How a nanobody meets the P34 corner of a transcriptional regulator

P34 is the target residue to watch first: a proline, stiff and nonpolar, that four side chains of the starting binder already touch. The target is a transcriptional regulator from Pseudomonadota, and the sequence shown may be only one of its domains. The binder is a nanobody, a single antibody domain that reaches its target mainly through three loops, CDR1 to CDR3. Residues are numbered sequentially along each chain as shown.

Every structure here, and every gain, loss or tie, is computed rather than measured.

Target sequence: MKKTAAPADSGKPIEPILPRVGLSKWAQIAPFIPMCRESWRKLGLAGKAPQPIRMSRTHSCYSNAEVHWWLQHPLGYAMAPHEGQEAA

Starting binder sequence: QVQLVESGGGSVQAGGSLRLSCAASGYTSSIISIAWFRQAPGKGDERVAVIFLKNNFTNYADSVKGRFTISQDNAKNTVYLQMNSLKPEDTALYYCASLYLDSSGNLVLNWGQGTQVTVSS

Modelled complex:
Amino acid sequence: MKKTAAPADSGKPIEPILPRVGLSKWAQIAPFIPMCRESWRKLGLAGKAPQPIRMSRTHSCYSNAEVHWWLQHPLGYAMAPHEGQEAA
Amino acid sequence: QVQLVESGGGSVQAGGSLRLSCAASGYTSSIISIAWFRQAPGKGDERVAVIFLKNNFTNYADSVKGRFTISQDNAKNTVYLQMNSLKPEDTALYYCASLYLDSSGNLVLNWGQGTQVTVSS
Repeated sequence: MKKTAAPADSGKPIEPILPRVGLSKWAQIAPFIPMCRESWRKLGLAGKAPQPIRMSRTHSCYSNAEVHWWLQHPLGYAMAPHEGQEAA
Repeated sequence: QVQLVESGGGSVQAGGSLRLSCAASGYTSSIISIAWFRQAPGKGDERVAVIFLKNNFTNYADSVKGRFTISQDNAKNTVYLQMNSLKPEDTALYYCASLYLDSSGNLVLNWGQGTQVTVSS
């Protein structure tokens, strides 16, 4: 439930863009995700959405490419061996 | 580029129904999904429903499940939000947003200006 620009401004909302490649934090992908963060997390644990990539104990990010893929195939998304849900 | 125009808002008494329309124009073949959001006075935005146009996958906020239905008419490039059993808490500015691929292959989220829904007791 995300909107990066309020309509009460000059009437020119900032349209979020997600590049095809790179890494993004939750805050950057959240406007594109059609569910709340907890639902998204559960879907990732079930192998039906990209899981976060741990950058440190307290910092995670998402692959832009995997988020792009999921958004274009949300019911057909399958965890490929490269998804790294259990990256240890 | 995609342009979105909402319509169908208005005033209704509690228990009533309204149907909102979100008409898309421009690069409509690049649209992946359309969602309805609402912004109530003094509150943040809430996504109430989303539909993915290719496969009709839908998802709803818990606050509207069983009362609201999102659907599409692909021939008209229009997405609808049927709102039944309306409550005063549903009073908000309702706007639709499209998720589409731009010419560079980036995902872009775009939204319209919205349509006001007011539910009185």

In the starting model, the binder's R47, V50, F52 and N59 meet the target's P34. F52 also reaches L71 and P74, and CDR3 lies along the target's I17, L18, F32 and L71. Each design below changes the running best, which at first is this starting binder.

Q: V50T/S104N changes one residue in CDR2 and one in CDR3. What happens when both become small or medium polar residues?

A: The design ranks better than the start and becomes the running best. T50 still packs against the target's P34, as V50 did, and residue 104 keeps its backbone hydrogen bond to R20. The binder's unchanged R47 now also bonds to the backbone of P31. That extra bond may help, but the two mutations are not separated.

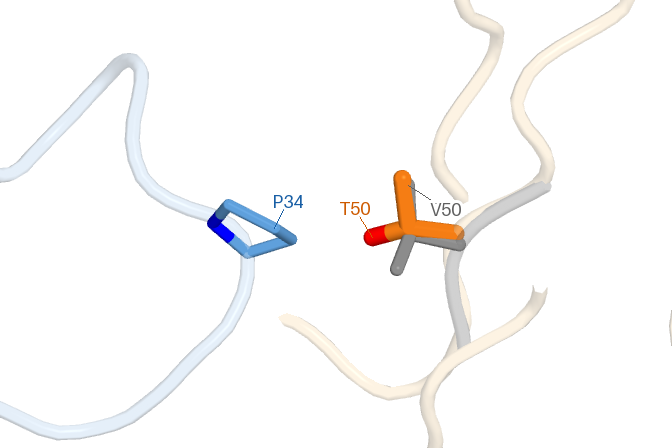
V50T beside the target's P34, with the old side chain gray, the new one orange and the target residue blue. These views use one predicted model apiece and draw its polar contacts as dashes; the text counts only contacts that most of the models share.

Q: L99Q/L107Y alters two CDR3 leucines. Can this stretch take an amide and a larger aromatic ring?

A: The pair is predicted to strongly destabilize the complex, so the running best stays. L99 had packed on the target's F32 and L71, and L107 on L18, H68 and L71. With both changed, the model finds no reliable placement. A likely factor is polarity, since both new side chains bring polar groups to a largely greasy surface.

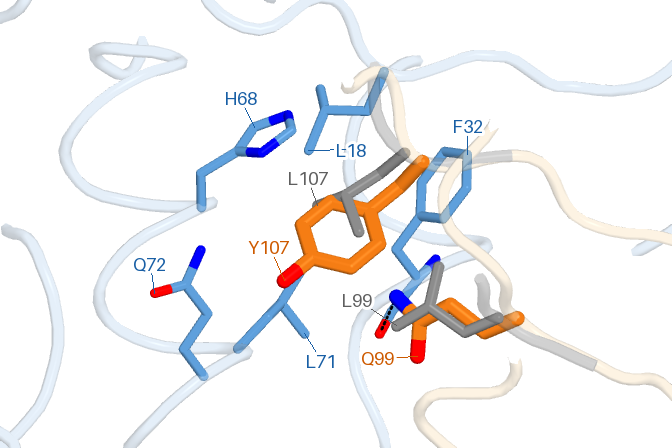
L99Q and L107Y near the target's L18, F32, H68, L71 and Q72.

Q: V108H/L109V sits further along CDR3. Does it matter that one side chain becomes polar and the other shorter?

A: Computed binding goes down, and the mutations are dropped. H108 still touches the target's I17, but V109 loses the contact with P31 that L109 had, along with the paired backbone hydrogen bonds to P16. Valine is smaller than leucine, which may explain the lost packing. The share owed to each mutation is unknown.

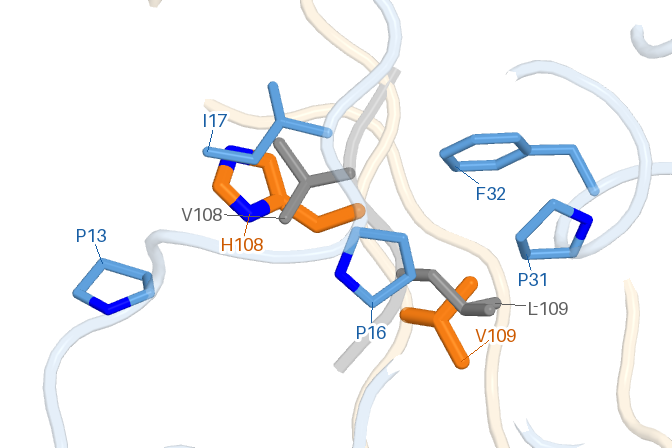
V108H and L109V near the target's P13, P16, I17, P31 and F32.

Q: N55Y/N59R replaces two CDR2 asparagines with much larger side chains. What can the extra reach do?

A: The design is computed to be favorable and becomes the running best. N55 and N59 had only grazed the target. Y55 now bonds to H73 and to the backbone of Q72 while packing on H73, P74 and L75, and R59 bonds to the backbone of P34 and packs on P34 and M35. Longer side chains that mix polar and nonpolar parts plausibly suit this mixed surface.

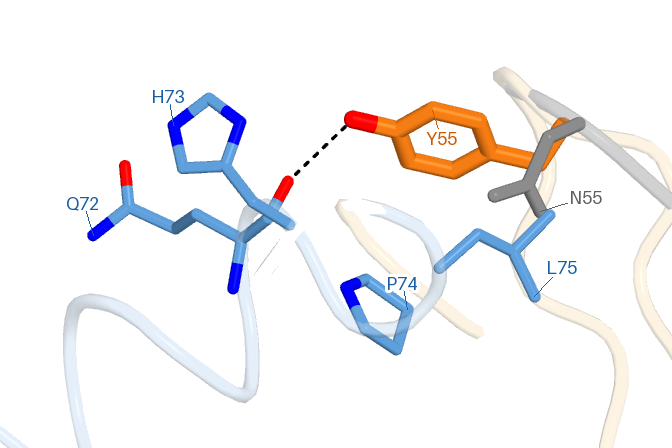
N55Y beside the target's Q72, H73, P74 and L75.

Q: K54R/L109H keeps a positive charge in CDR2 and puts a histidine in CDR3. Is this a mild pair?

A: It ranks much worse, and neither mutation is kept. R54 merely grazes the target's H73, which Y55 already occupies. H109 keeps the backbone pairing with P16 and the packing on F32 but loses P31. Elsewhere, the binder's R59 loses its bond to P34 and N110 its contact with E15. The thinner contact set may contribute, though it does not say which mutation is at fault.

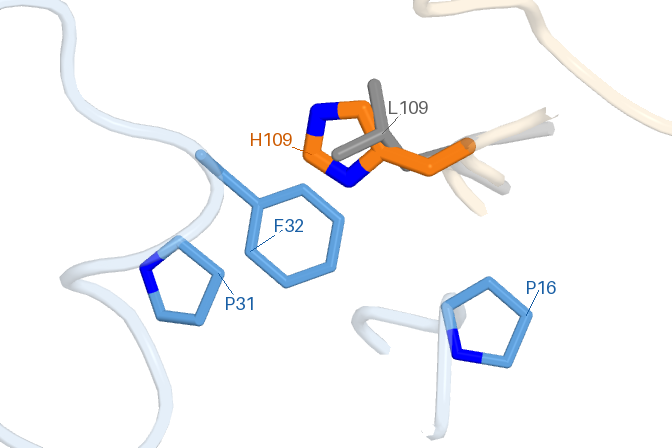
L109H near the target's P16, P31 and F32.

Q: F52G/R59A/N106W/V108I strips two CDR2 side chains and enlarges two in CDR3. Can one loop make up for the other?

A: The set is predicted to be highly deleterious, and the running best is unchanged. F52 had packed on the target's P34, W70, L71 and P74, and R59 had held P34 and M35. In CDR3, N106 had touched I17 and P19 and bonded to the backbone of R20, while V108 packed on I17. No dependable pose remains. Losing the F52 ring and the R59 side chain together is a plausible cause, but four mutations arrive at once.

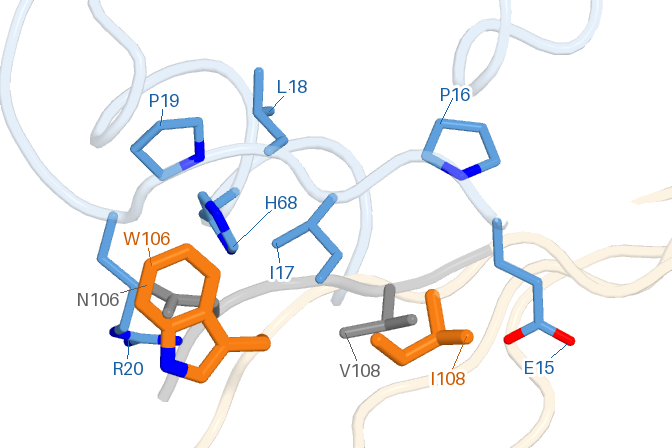
N106W and V108I near the target's E15, P16, I17, L18, P19, R20 and H68.

Q: F57L/L101F/G105F/L107S spans CDR2 and CDR3. Will two added rings balance a smaller, polar residue 107?

A: Computed binding goes down sharply, and the set is discarded. L57 keeps the contacts of F57, and F101 packs on the target's Q72. S107 even gains hydrogen bonds to H68 but gives up L71, which L107 had packed against. The loss of nonpolar surface at 107 may outweigh the new polar bonds, though the other mutations could share the blame.

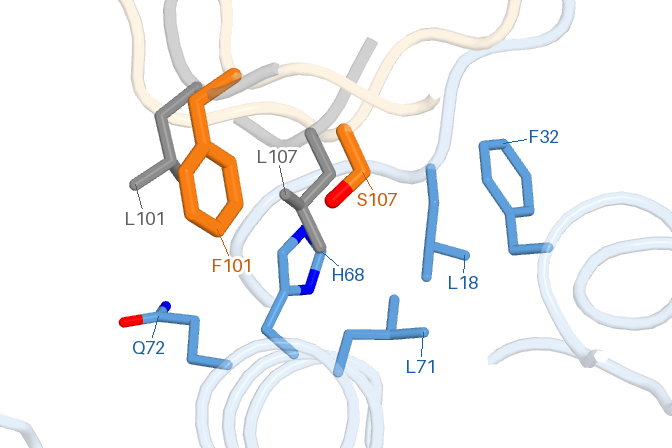
L101F and L107S near the target's L18, F32, H68, L71 and Q72.

Q: N56G/N104S/G105D/N106Y again touches both loops. Could an acid near the target's R20 help?

A: The design is computed to be very unfavorable, so nothing carries forward. Opposite charges at D105 and R20 might have looked promising, yet the model gives no trustworthy pose. N106 had contacts with I17, P19 and the backbone of R20 to lose, whereas N56 had no steady contact. The contacts do not show which mutation matters most.

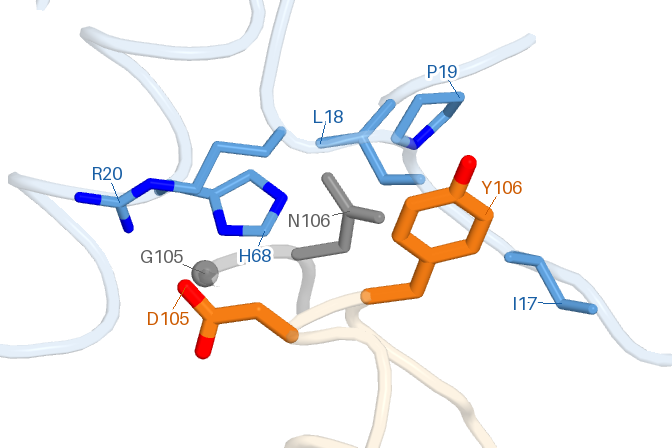
G105D and N106Y near the target's I17, L18, P19, R20 and H68.

Q: L101T/L107A trims two CDR3 leucines. How much does their bulk count?

A: The pair ranks much worse, and the running best holds. A107 keeps the backbone pairing with the target's L18 but swaps packing on H68 and L71 for F32 alone. T101 only skims Q72, where L101 had lightly touched H68 too. Less nonpolar bulk is a reasonable explanation, most visibly at 107.

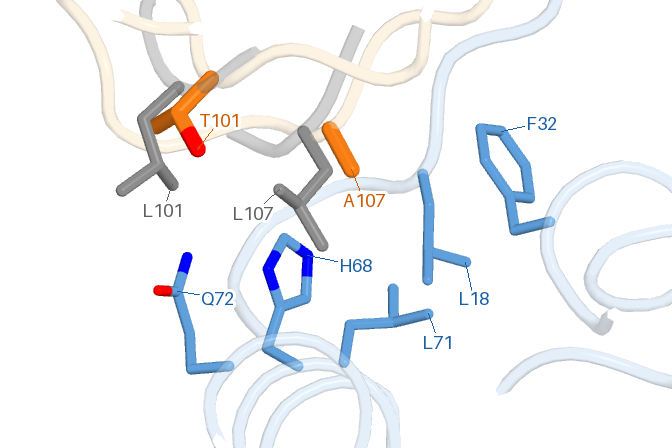
L101T and L107A near the target's L18, F32, H68, L71 and Q72.

Q: F52L/L101Q keeps residue 52 nonpolar but removes its ring, and makes residue 101 polar. Is greasiness enough in CDR2?

A: This design is predicted to destabilize the complex badly and is set aside. F52 had spread over the target's P34, W70, L71 and P74, and the model no longer places the binder with confidence. Leucine lacks the flat aromatic face that may suit W70 and the prolines, but L101Q could also contribute.

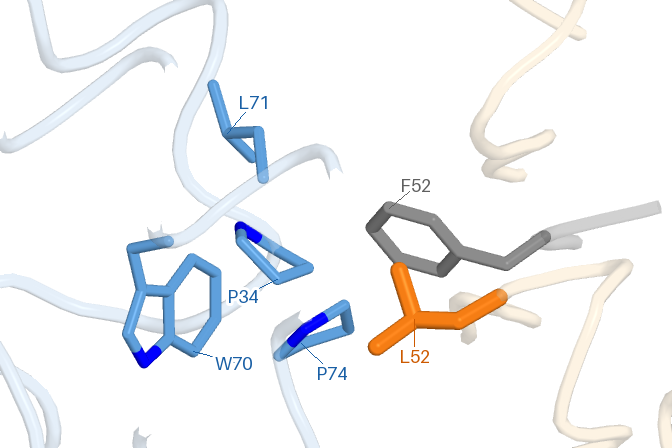
F52L near the target's P34, W70, L71 and P74.

Q: F52V/L101N/G105T/L107H makes residue 52 smaller still and changes three CDR3 positions. What is left to anchor the loops?

A: Computed binding falls steeply, and the running best stays put. F52's broad packing and L107's contacts with the target's H68 and L71 are both at stake, and the predicted pose is unreliable. Less nonpolar surface at 52 and 107 is a likely factor, with no way to divide the blame.

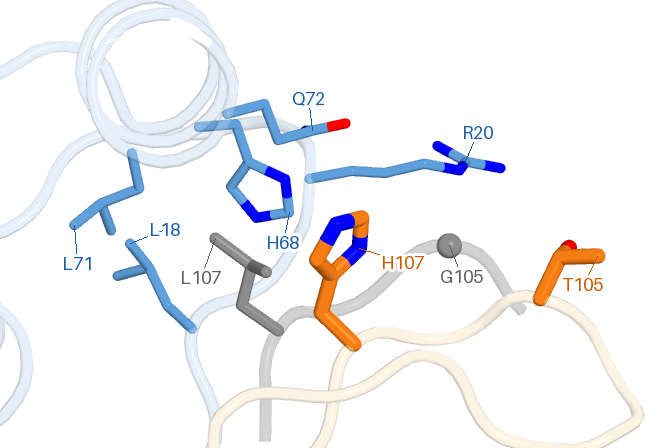
G105T and L107H, laid onto the earlier design's pose, near the target's L18, R20, H68, L71 and Q72.

Q: Y55L/L99Y removes a tyrosine from CDR2 and places one in CDR3. Does it matter where the ring and hydroxyl sit?

A: The exchange is predicted to be strongly deleterious, and both mutations are rejected. Y55 had bonded to the target's H73 and to the backbone of Q72, and a leucine side chain cannot form hydrogen bonds. L99 had packed on F32 and L71, where tyrosine brings a polar group. Either change may contribute to the uncertain pose.

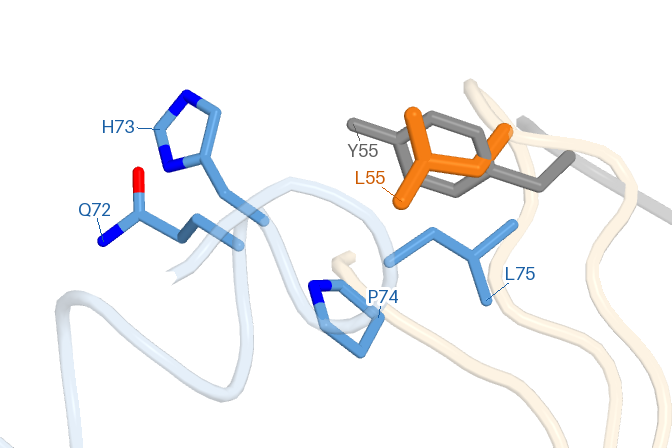
Y55L near the target's Q72, H73, P74 and L75.

Q: K54R/Y55D/N104Y/L109H brings back two mutations seen together earlier, now with an acid at 55 and a tyrosine at 104. Does the company change the result?

A: The design ranks better and becomes the running best. R54 now bonds to and packs on the target's H73, which Y55 has vacated, while D55 bonds to the backbone of L75. H109 packs on F32, and W111 gains a bond to E15. Some contacts vanish, including R59's bond to P34 and N106's to R20. Freeing H73 for R54 may be why this arginine fares better here, but the four mutations are tested only as a group.

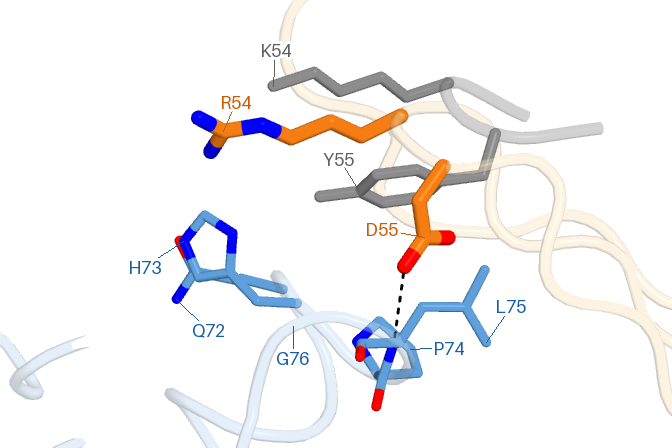
K54R and Y55D near the target's Q72, H73, P74, L75 and G76.

Q: D55W/F57V/L101Y/L107F adds three aromatic rings and removes one. Is more ring surface always welcome?

A: Computed binding goes down, so the running best remains. The binder shifts on the target. W55 packs on P34, W70 and P74 but loses the bond to L75, Y101 bonds to H68, and F107 keeps its neighbors and adds I17. Meanwhile V57 loses W70, P74 and L75, and R47 loses P31 and P34. The new contacts apparently do not repay those lost in the shift.

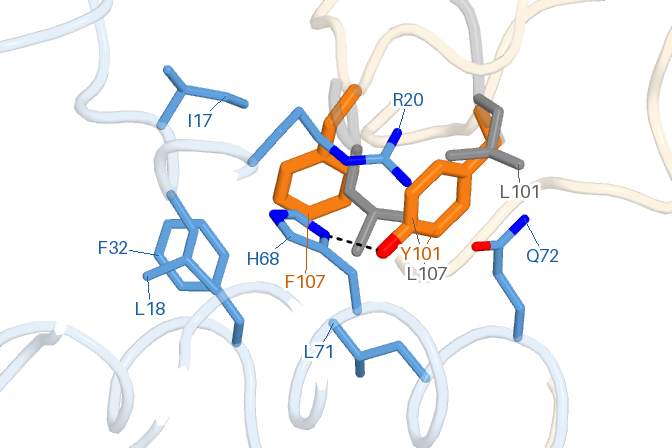
L101Y and L107F near the target's I17, L18, R20, F32, H68, L71 and Q72.

Q: L107N/H109N puts two asparagines in CDR3. Can amides replace a leucine and a histidine?

A: The pair ranks far below the running best and is not adopted. L107 had packed on the target's L18, F32 and H68, and H109 on F32. The model now offers no convincing pose. Asparagine is polar and has no ring, a poor match for F32, though the two positions are not tested apart.

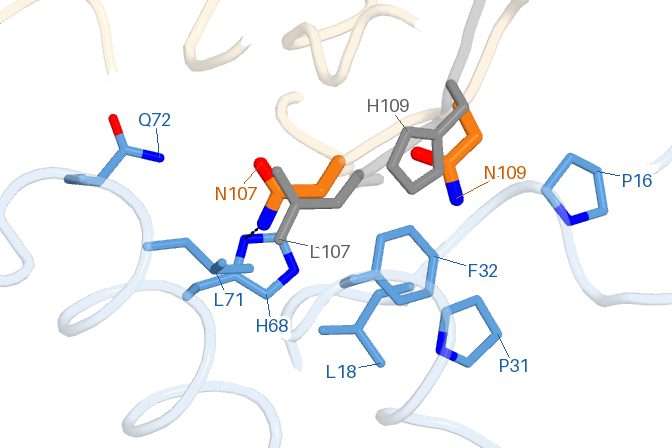
L107N and H109N near the target's P16, L18, P31, F32, H68, L71 and Q72.

Q: L99D/N106G introduces a negative charge and removes a side chain, both in CDR3. Which neighbors would notice?

A: The design is computed to be very unfavorable, and the running best survives. L99 had packed on the target's F32 and L71, and N106 on I17. An acid beside two nonpolar residues is costly to bury, which probably counts against L99D. Glycine leaves nothing to pack on I17, so N106G may add to the loss.

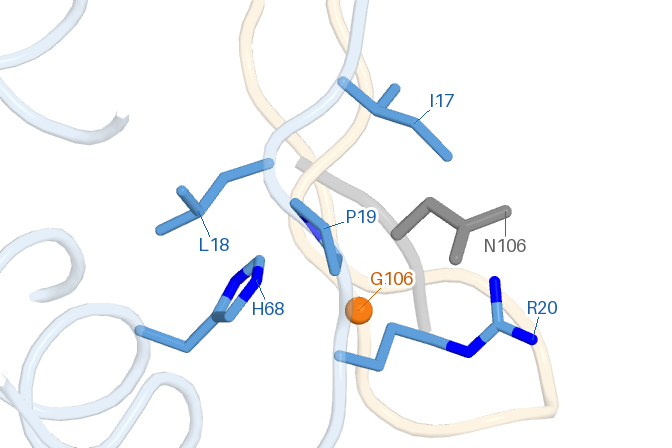
N106G near the target's I17, L18, P19, R20 and H68.

Q: I32L/R54G pairs a subtle CDR1 change with the loss of a whole CDR2 side chain. Do they pull in different directions?

A: The pair is predicted to be neutral, and the running best is retained. L32 keeps the target's Q72 and adds L71, while G54 gives up R54's bond and packing on H73. The gain may offset the loss, or both effects may be small. The contacts cannot decide.

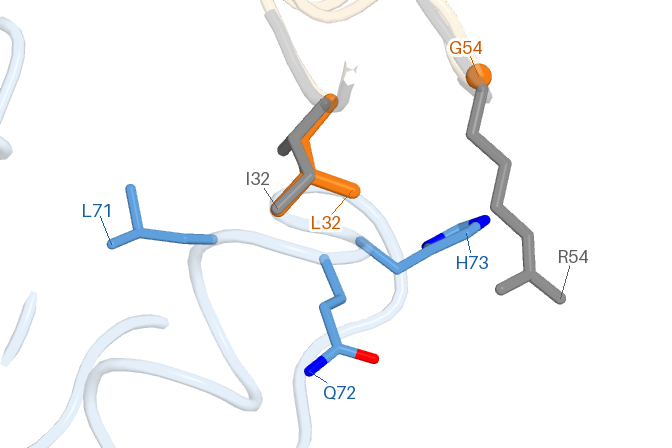
I32L and R54G near the target's L71, Q72 and H73.

Q: F52V/D55F/R59L/H109T changes three CDR2 residues and one in CDR3. Can nonpolar side chains take over from charged ones?

A: The set is predicted to destabilize the complex severely, and none of it is kept. It puts at risk F52's packing on the target's P34, W70, L71 and P74, D55's bond to L75, R59's contact with P34 and M35, and H109's with F32. The pose is no longer dependable. The smaller, ringless residue 52 is one plausible cause among four.

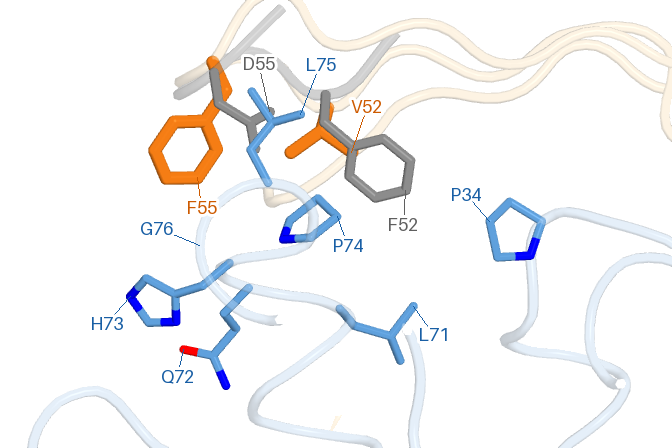
F52V and D55F near the target's P34, L71, Q72, H73, P74, L75 and G76.

Q: N106H/V108Y enlarges two CDR3 residues that face the target's I17. Is there room for both?

A: The design ranks much worse, and the running best is kept. Oddly, H106 and Y108 both still pack on I17, H106 adds P19, and H109 gains a bond to the backbone of P31. The only listed loss is I32's contact with Q72. The contacts do not explain so large a drop, though crowding by the bigger rings is possible.

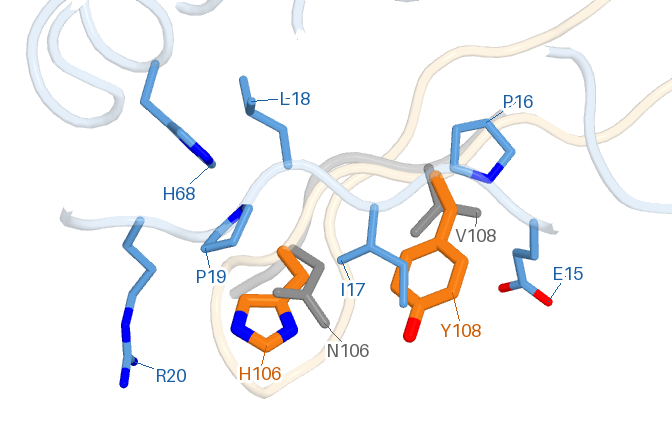
N106H and V108Y near the target's E15, P16, I17, L18, P19, R20 and H68.

The overall best is therefore the design that introduced K54R/Y55D/N104Y/L109H, which also carries T50 and R59 from earlier rounds. It is computed to be far better than the start.

Final binder sequence: QVQLVESGGGSVQAGGSLRLSCAASGYTSSIISIAWFRQAPGKGDERVATIFLRDNFTRYADSVKGRFTISQDNAKNTVYLQMNSLKPEDTALYYCASLYLDSYGNLVHNWGQGTQVTVSS

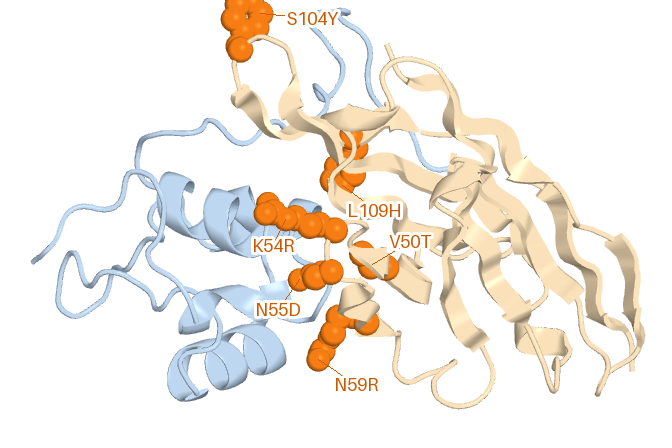
The whole final complex, with the target pale blue, the binder pale orange and the side chains that differ from the start as orange spheres.

What does this target want from a binder? In CDR2, the predictions favor a phenylalanine at 52, spread over the target's P34, W70, L71 and P74. Glycine, leucine and valine there appear only in designs that rank much worse, though always with other mutations. Arginine at 59 suits P34 and M35, while alanine and leucine appear only in losing sets. Position 55 favors a side chain that can hydrogen bond near Q72 to L75: tyrosine and then aspartate arrive in improved designs, while leucine, tryptophan and phenylalanine do not. Arginine at 54 can reach H73 when 55 leaves it free, but its value is uncertain, since losing it alongside I32L costs nothing overall.

In CDR3, the predictions favor leucine at 99 and 107, against the nonpolar patch around L18, F32 and L71. Polar, charged or much smaller replacements there all sit in losing designs, as does phenylalanine at 107. Asparagine at 106 and valine at 108, both facing I17, are also best left alone, because every replacement tried comes with a loss. Position 109 depends on its company: leucine works, and histidine fails in one setting and succeeds in another. Position 104 seems more forgiving, with serine, asparagine and tyrosine all found in a running best.

Above all, avoid giving up the nonpolar anchors at 52, 99 and 107 in exchange for new polar bonds. Since most mutations were tried in groups, these remain computed tendencies, and testing single changes would be the way to sharpen them.